# Mutating a minibinder against a DUF309 protein

The target was a DUF309 domain-containing protein from Planctomycetota.

Target sequence: MAENTRWRHALDLFNSGYAWEAHEAWESFWNALGRTTPEAQFVQGLIHLAAAGVKIREGKPQGVSRHTKRARELLGDLTAANPGGALGLAPESVSAVLAELEKSTPECWHTSRTPVVRVLDAPLRLAE

Starting binder sequence: QSPYYFTEEYPVPGIKFLIDILKDAYNAGRISKKRYRSLVKKEAKRRAKYAAKYGLPKAARKVIKYAEKELKKVA

All structures and outcomes below were predicted by computation, and none was measured in a laboratory.

## F17I, A25S and E43Q

In the starting binder, the first parent, Phe17 lay against target Arg6, His9 and Ala25. Binder Ala25 touched target Ala32, and binder Glu43 hydrogen-bonded to target Ser28. Changing all three was expected to hurt badly. The mutant could not be placed confidently, perhaps because isoleucine covered less surface than the aromatic ring, though no mutation was tested alone.

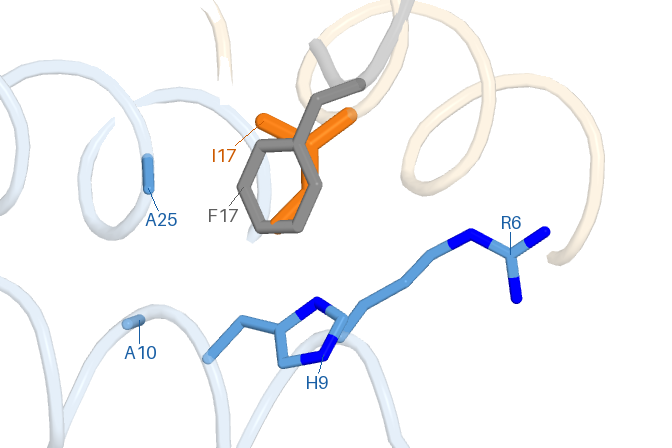
F17I beside target Arg6, His9, Ala10 and Ala25, with the old side chain gray, the new one orange and target residues blue. Each close-up shows one of several predicted models, with close polar atoms joined by dashes; the text goes by what most predictions agree on, which may be fewer bonds.

## Y50R

Tyr50, in the binder's second helix, rested on target Trp20. Arginine there was expected to help greatly, and this mutant became the parent. Arg50 lay against the same tryptophan. Its flat, positively charged guanidinium group probably suited both the indole ring, through a cation–π interaction, and the acidic target surface nearby.

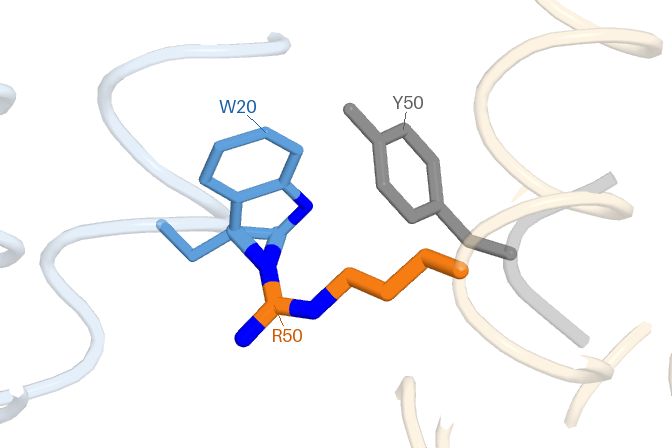
Y50R beside target Trp20.

## F6Q, I31V and R46D

Binder loop residues Phe6 and Ile31 touched target Tyr18 and Ala32, respectively, while binder Arg46 met target Trp20 and formed a salt bridge with target Glu27. The combination was expected to hurt severely, and no reliable binding arrangement emerged. Aspartate facing a target glutamate was a plausible cause, although the loop mutations may have contributed.

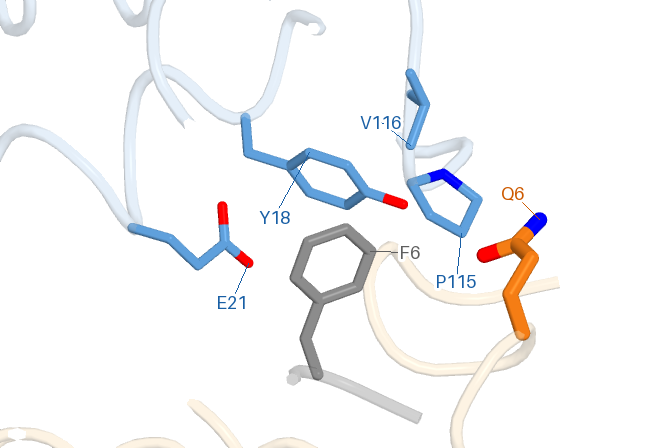
F6Q overlaid on the parent's pose, with target Tyr18, Glu21, Pro115 and Val116.

## R35P

The binder's Arg35, in its second helix, sat near the target's own Arg35. Although proline removed this pairing of like charges, it was expected to hurt a great deal. Pro35 made no lasting target contact, and the binder shifted. Proline lacks a backbone amide hydrogen, so it probably disturbed the helix.

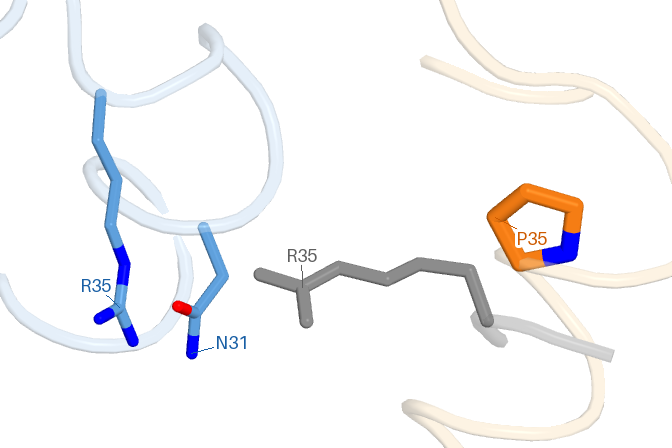
R35P near target Asn31 and Arg35.

## F6W, L39E and K42R

Binder Phe6 touched target Tyr18, binder Leu39 lay on target Asn31, and binder Lys42 sat near the positive target Arg35. These mutations were expected to hurt heavily. With the mutant's position uncertain, its contacts offered no explanation. One possibility was that Glu39 traded useful nonpolar packing for a negative charge too near target Glu27.

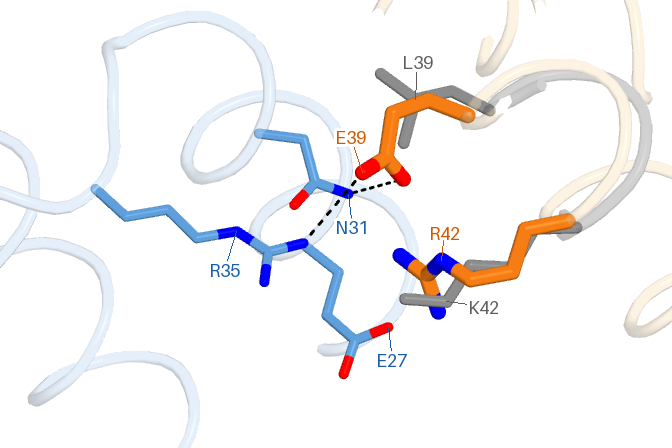
K42R and L39E with target Glu27, Asn31 and Arg35.

## I31L

Ile31, in the loop after the binder's first helix, leaned on target Ala32. Leucine was expected to make little difference, and the parent was retained. Leu31 kept the contact, suggesting that this spot accepted either branching pattern in a nonpolar side chain of that size.

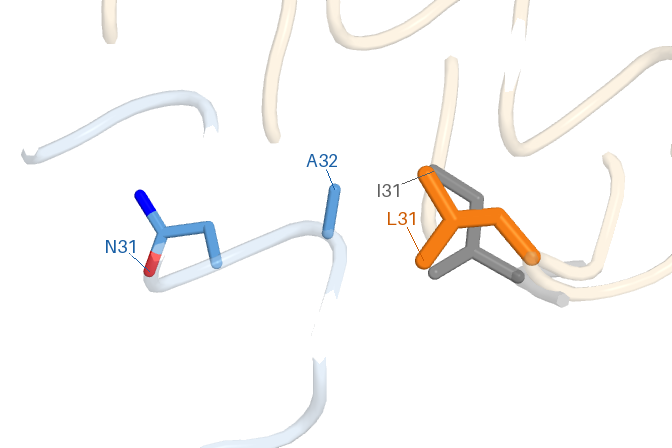
I31L beside target Asn31 and Ala32.

## F6A, F17R and A25S

The parent's Phe6 met target Tyr18, its Phe17 covered target Arg6, His9 and Ala25, and its Ala25 touched target Ala32. Together the replacements were expected to hurt sharply, and the modelled complex was unreliable. Arg17 may have repelled target Arg6. However, both mutants that replaced Phe17 also carried A25S, so the two positions could not be judged separately.

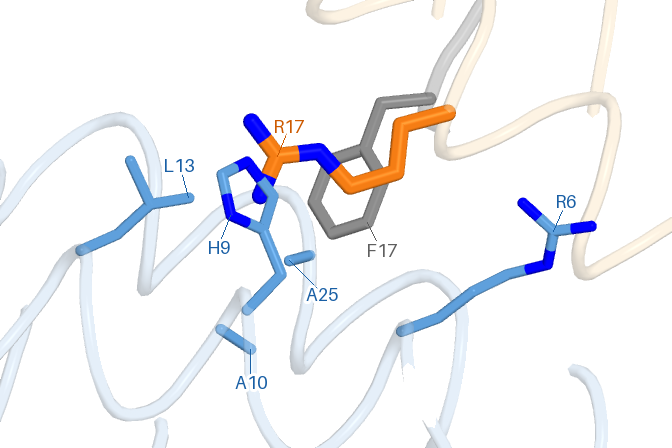
F17R overlaid on the parent's pose, with target Arg6, His9, Ala10, Leu13 and Ala25.

## Y5F, K42Y and R50Y

Binder Tyr5 grazed target Glu21, binder Lys42 lay near target Arg35, and binder Arg50 rested on target Trp20. This set was expected to hurt greatly.

Phe5 and Tyr50 kept the same partners, and Tyr42 brushed target Glu27 and Asn31. Target Glu24 gained a salt bridge with binder Arg46 but also a like-charged neighbor in binder Glu43. Undoing Y50R probably explained much of the loss.

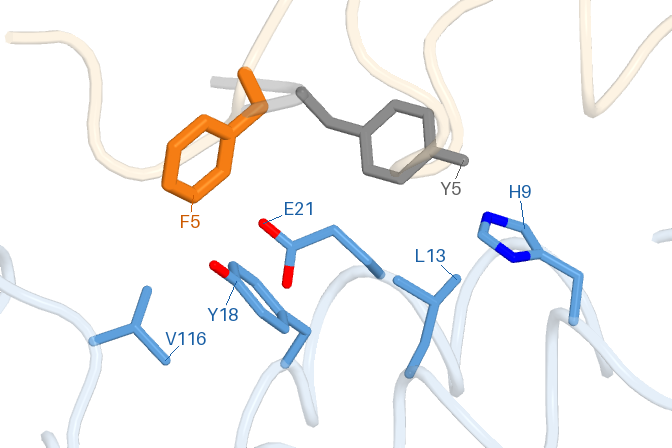
Y5F among target His9, Leu13, Tyr18, Glu21 and Val116.

## D24Y

Asp24, in the binder's first helix, formed a salt bridge with target Arg6. On its own, tyrosine was expected to hurt badly, leaving no trustworthy placement. A bulky neutral ring could not preserve the charge pair, which suggested that the target arginine needed an acidic partner here.

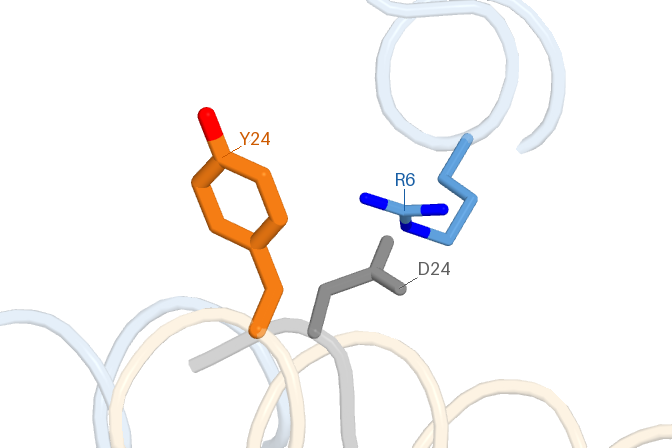
D24Y beside target Arg6.

## L39M, E43D and R47Q

Along the binder's second helix, Leu39 touched target Asn31, Glu43 hydrogen-bonded to target Ser28 while near target Glu27, and Arg47 formed a salt bridge with target Glu24. Mutating them together was expected to hurt severely. The new contacts could not be assigned with confidence. Glutamine removed a complementary charge and aspartate shortened a side chain's reach, and either might have mattered.

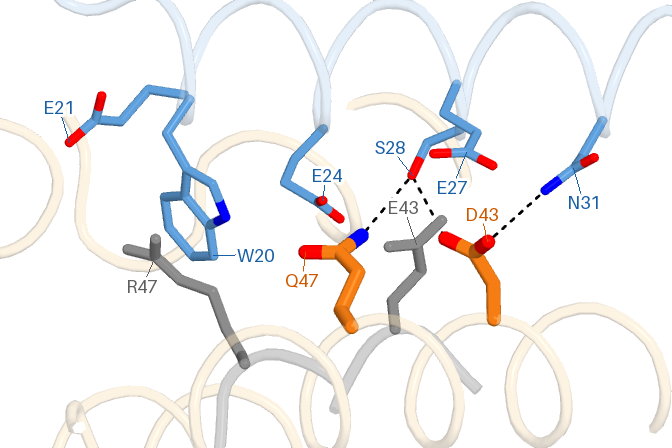
E43D and R47Q with target Trp20, Glu21, Glu24, Glu27, Ser28 and Asn31.

## S2A, R30Q and R35N

Binder loop residues Ser2 and Arg30 only skimmed target Tyr18 and Ala32, respectively, and binder Arg35 lay near target Arg35. The mutations were expected neither to help nor to hurt appreciably, and were not kept.

Ala2 and Asn35 had no persistent partners, Gln30 still skimmed target Ala32, and binder Arg46 gained a salt bridge with target Glu24. Tolerance of Asn35 suggested that the trouble with R35P came from introducing proline.

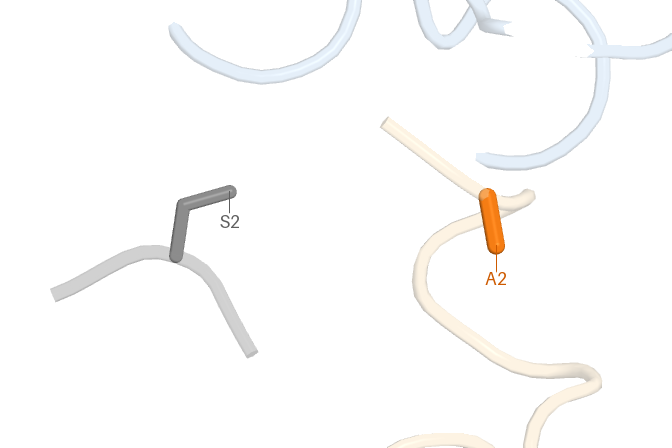
S2A, with the old binder overlaid on the new pose and no target residue close enough to draw.

## G14Y, D24E and P57K

Gly14 in the binder's first helix and Pro57 in its third made no regular target contact, while its Asp24 paired with target Arg6. The three mutations were expected to help, and all passed into the new parent.

Tyr14 lay against target Glu21 and hydrogen-bonded to that residue's backbone and to target Glu24. Binder Glu24 preserved the salt bridge, Lys57 found no partner, and binder Tyr5 settled against target Tyr18. Tyr14 seemed the likeliest contributor, adding a ring and a hydroxyl where glycine had offered no side chain.

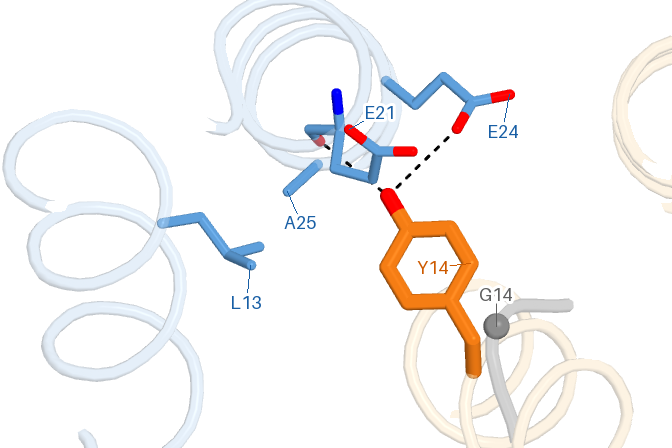
G14Y with target Leu13, Glu21, Glu24 and Ala25.

## R50K

Binder Arg50 lay on target Trp20. Lysine, despite carrying the same charge, was expected to hurt. It still touched the tryptophan, and binder Tyr4 gained contact with target His9, but binder Glu43 lost its hydrogen bond to target Ser28 and approached the negative target Glu27. Charge alone therefore seemed insufficient at position 50, where arginine's flat end may have fitted the ring better.

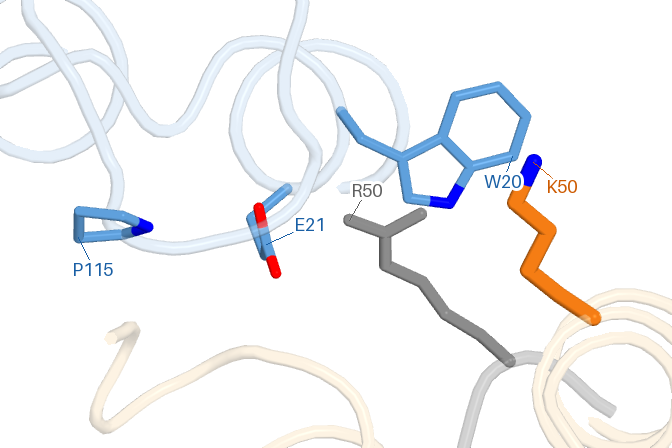
R50K near target Trp20, Glu21 and Pro115.

## E8L, Y14A and R50Y

The binder's Glu8 had no consistent target partner, its Tyr14 hydrogen-bonded to target Glu21 and Glu24, and its Arg50 touched target Trp20. Replacing the three was expected to hurt.

Neither Leu8 nor Ala14 held a target contact, while Tyr50 stayed on the tryptophan. Binder Thr7 gained a hydrogen bond to target Glu21, but binder Tyr5 lost its packing against target Tyr18. Giving up Tyr14 and Arg50 probably outweighed the new bond.

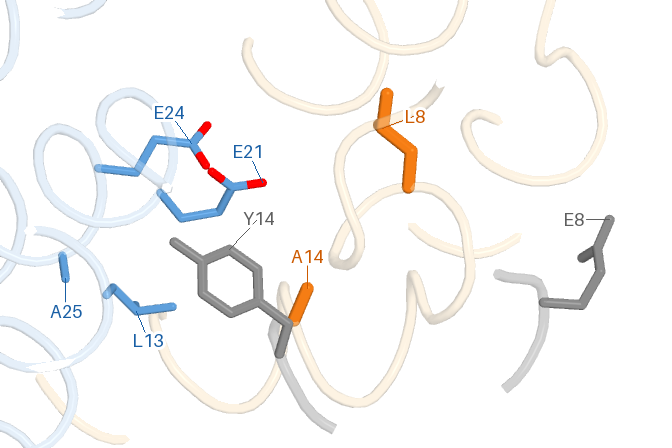
Y14A and E8L with target Leu13, Glu21, Glu24 and Ala25.

## L18I, L22M and R50A

In the binder's first helix, Leu18 covered target Glu24 and Ala25, and Leu22 covered target Ser28. Binder Arg50 met target Trp20. This combination was expected to hurt a great deal.

Ile18 reached only target Ala25, Met22 merely brushed target Ser28 and Ala32, and Ala50 still touched the tryptophan. Binder Tyr14 also lost its hydrogen bond to target Glu24. A looser fit along the first helix may have compounded the loss of arginine.

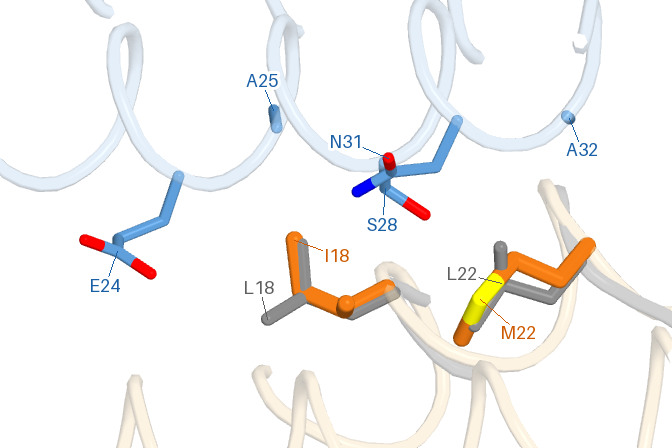
L18I and L22M with target Glu24, Ala25, Ser28, Asn31 and Ala32.

## Y4E, L39F and R50E

Binder Tyr4 had no stable target contact, whereas binder Leu39 and Arg50 lay on target Asn31 and Trp20, respectively. The mutations were expected to hurt heavily, and no convincing complex was predicted. Glu50 plausibly brought repulsion from the target's nearby glutamates, though its effect was not separated from those of Glu4 and the bulkier Phe39.

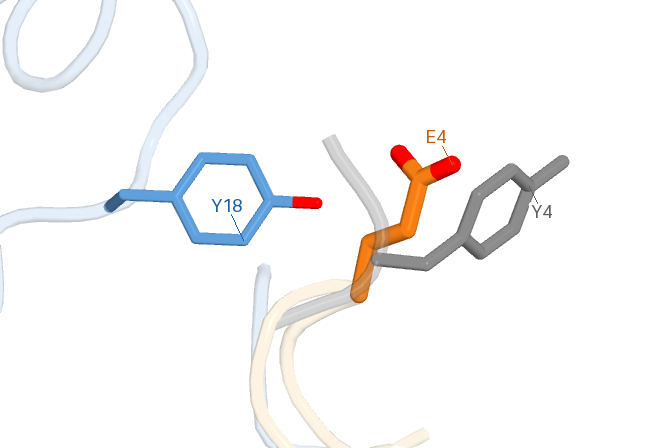
Y4E overlaid on the parent's pose, with target Tyr18.

## P3K, F6L and P11A

Near the binder's N-terminus, Phe6 touched target Tyr18, Glu21 and Pro115. Binder Pro3 in the same loop and Pro11 in the first helix lacked steady partners. Changing all three was expected to help, and this mutant became the parent.

None of the new side chains kept a target contact. Instead, binder Tyr4 met target Tyr18 and binder Arg46 lay against target Glu24, while the two chains' Arg35 residues came close. These contacts did not clearly explain the gain, which may have come from a rearranged loop or a steadier helix.

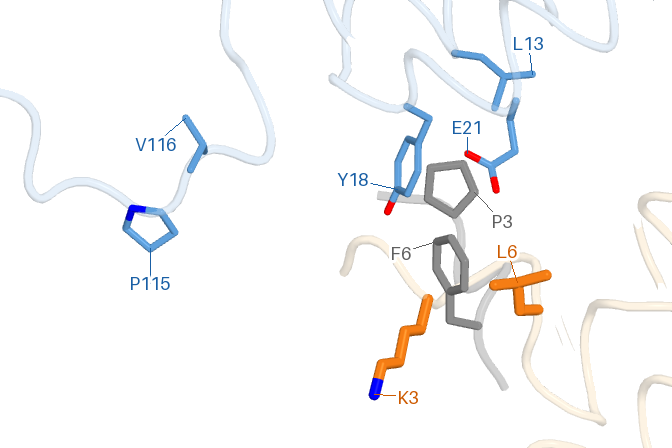
F6L and P3K with target Leu13, Tyr18, Glu21, Pro115 and Val116.

## Y4L, E24H and I31M

The parent's Tyr4 rested on target Tyr18, its Glu24 formed a salt bridge with target Arg6, and its Ile31 grazed target Asn31 and Ala32. These replacements were expected to hurt severely, and the binder's placement became uncertain. Histidine is mostly neutral, so losing the charge pair was a likely cause, as with D24Y.

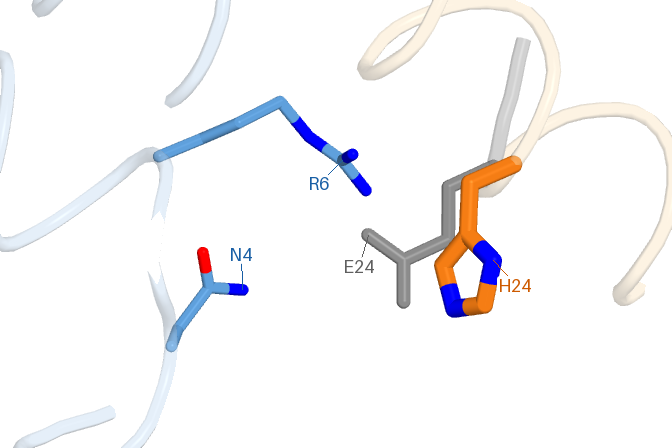
E24H overlaid on the parent's pose, with target Asn4 and Arg6.

## Y14L

Binder Tyr14 lay on target Glu21, hydrogen-bonding to its backbone and to target Glu24. Leucine alone was expected to hurt greatly.

Leu14 only grazed target Glu21, and binder Arg47 lost a salt bridge to that residue. Binder Ile21 gained contact with target Ala25 and the two Arg35 residues separated, apparently without compensating. The missing hydrogen bonds probably mattered, but the earlier mutant containing Y14A suffered less, so leucine may also have fitted this polar patch poorly.

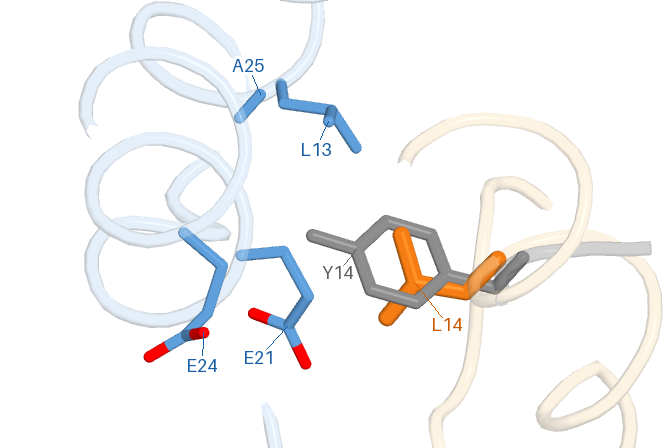
Y14L with target Leu13, Glu21, Glu24 and Ala25.

## The final design: P3K, F6L, P11A, G14Y, D24E, Y50R and P57K

The best design combined Y50R with the G14Y, D24E and P57K set and the P3K, F6L and P11A set. Together they were expected to help greatly relative to the start, and the interface was predicted with confidence.

Final binder sequence: QSKYYLTEEYAVPYIKFLIDILKEAYNAGRISKKRYRSLVKKEAKRRAKRAAKYGLKKAARKVIKYAEKELKKVA

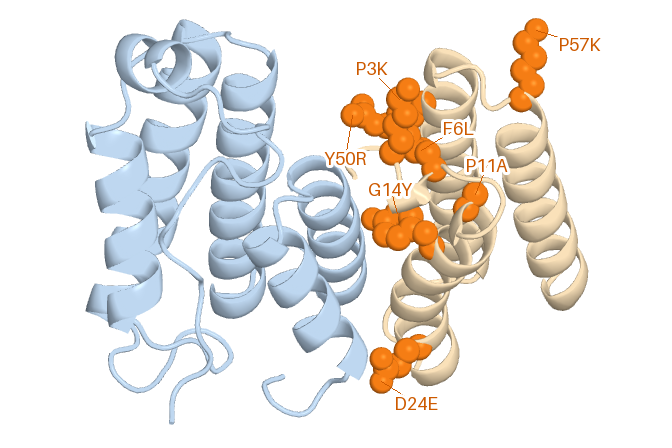
The final complex, with the target pale blue, the binder pale orange and side chains that differ from the start as orange spheres.

## What the predictions favored

Two binder helices carried most of the modelled interface. On the first, the predictions favored tyrosine at position 14 for packing and hydrogen bonding at target Glu21 and Glu24, and either acidic residue at position 24 opposite target Arg6. The binder's nonpolar Phe17, Leu18, Ile21, Leu22 and Ala25 covered the target surface around Arg6, Ala25, Ser28 and Ala32, although none was varied alone.

On the second helix, they favored arginine over tyrosine or lysine at position 50, against target Trp20. Binder Arg46 and Arg47 complemented the target's Glu21, Glu24 and Glu27, while binder Glu43 bonded to target Ser28 and binder Leu39 covered target Asn31. The case for these four rested on contacts and combined mutations. The binder's loop tyrosines 4 and 5 added packing at target Tyr18, and its positions 2, 30, 31 and 35 tolerated some substitutions.

The predictions argued against proline at binder position 35, a neutral ring at 24 and leucine at 14. Less directly, they also disfavored acidic residues at binder positions 39, 46 and 50, along the helix that faced the target's glutamates.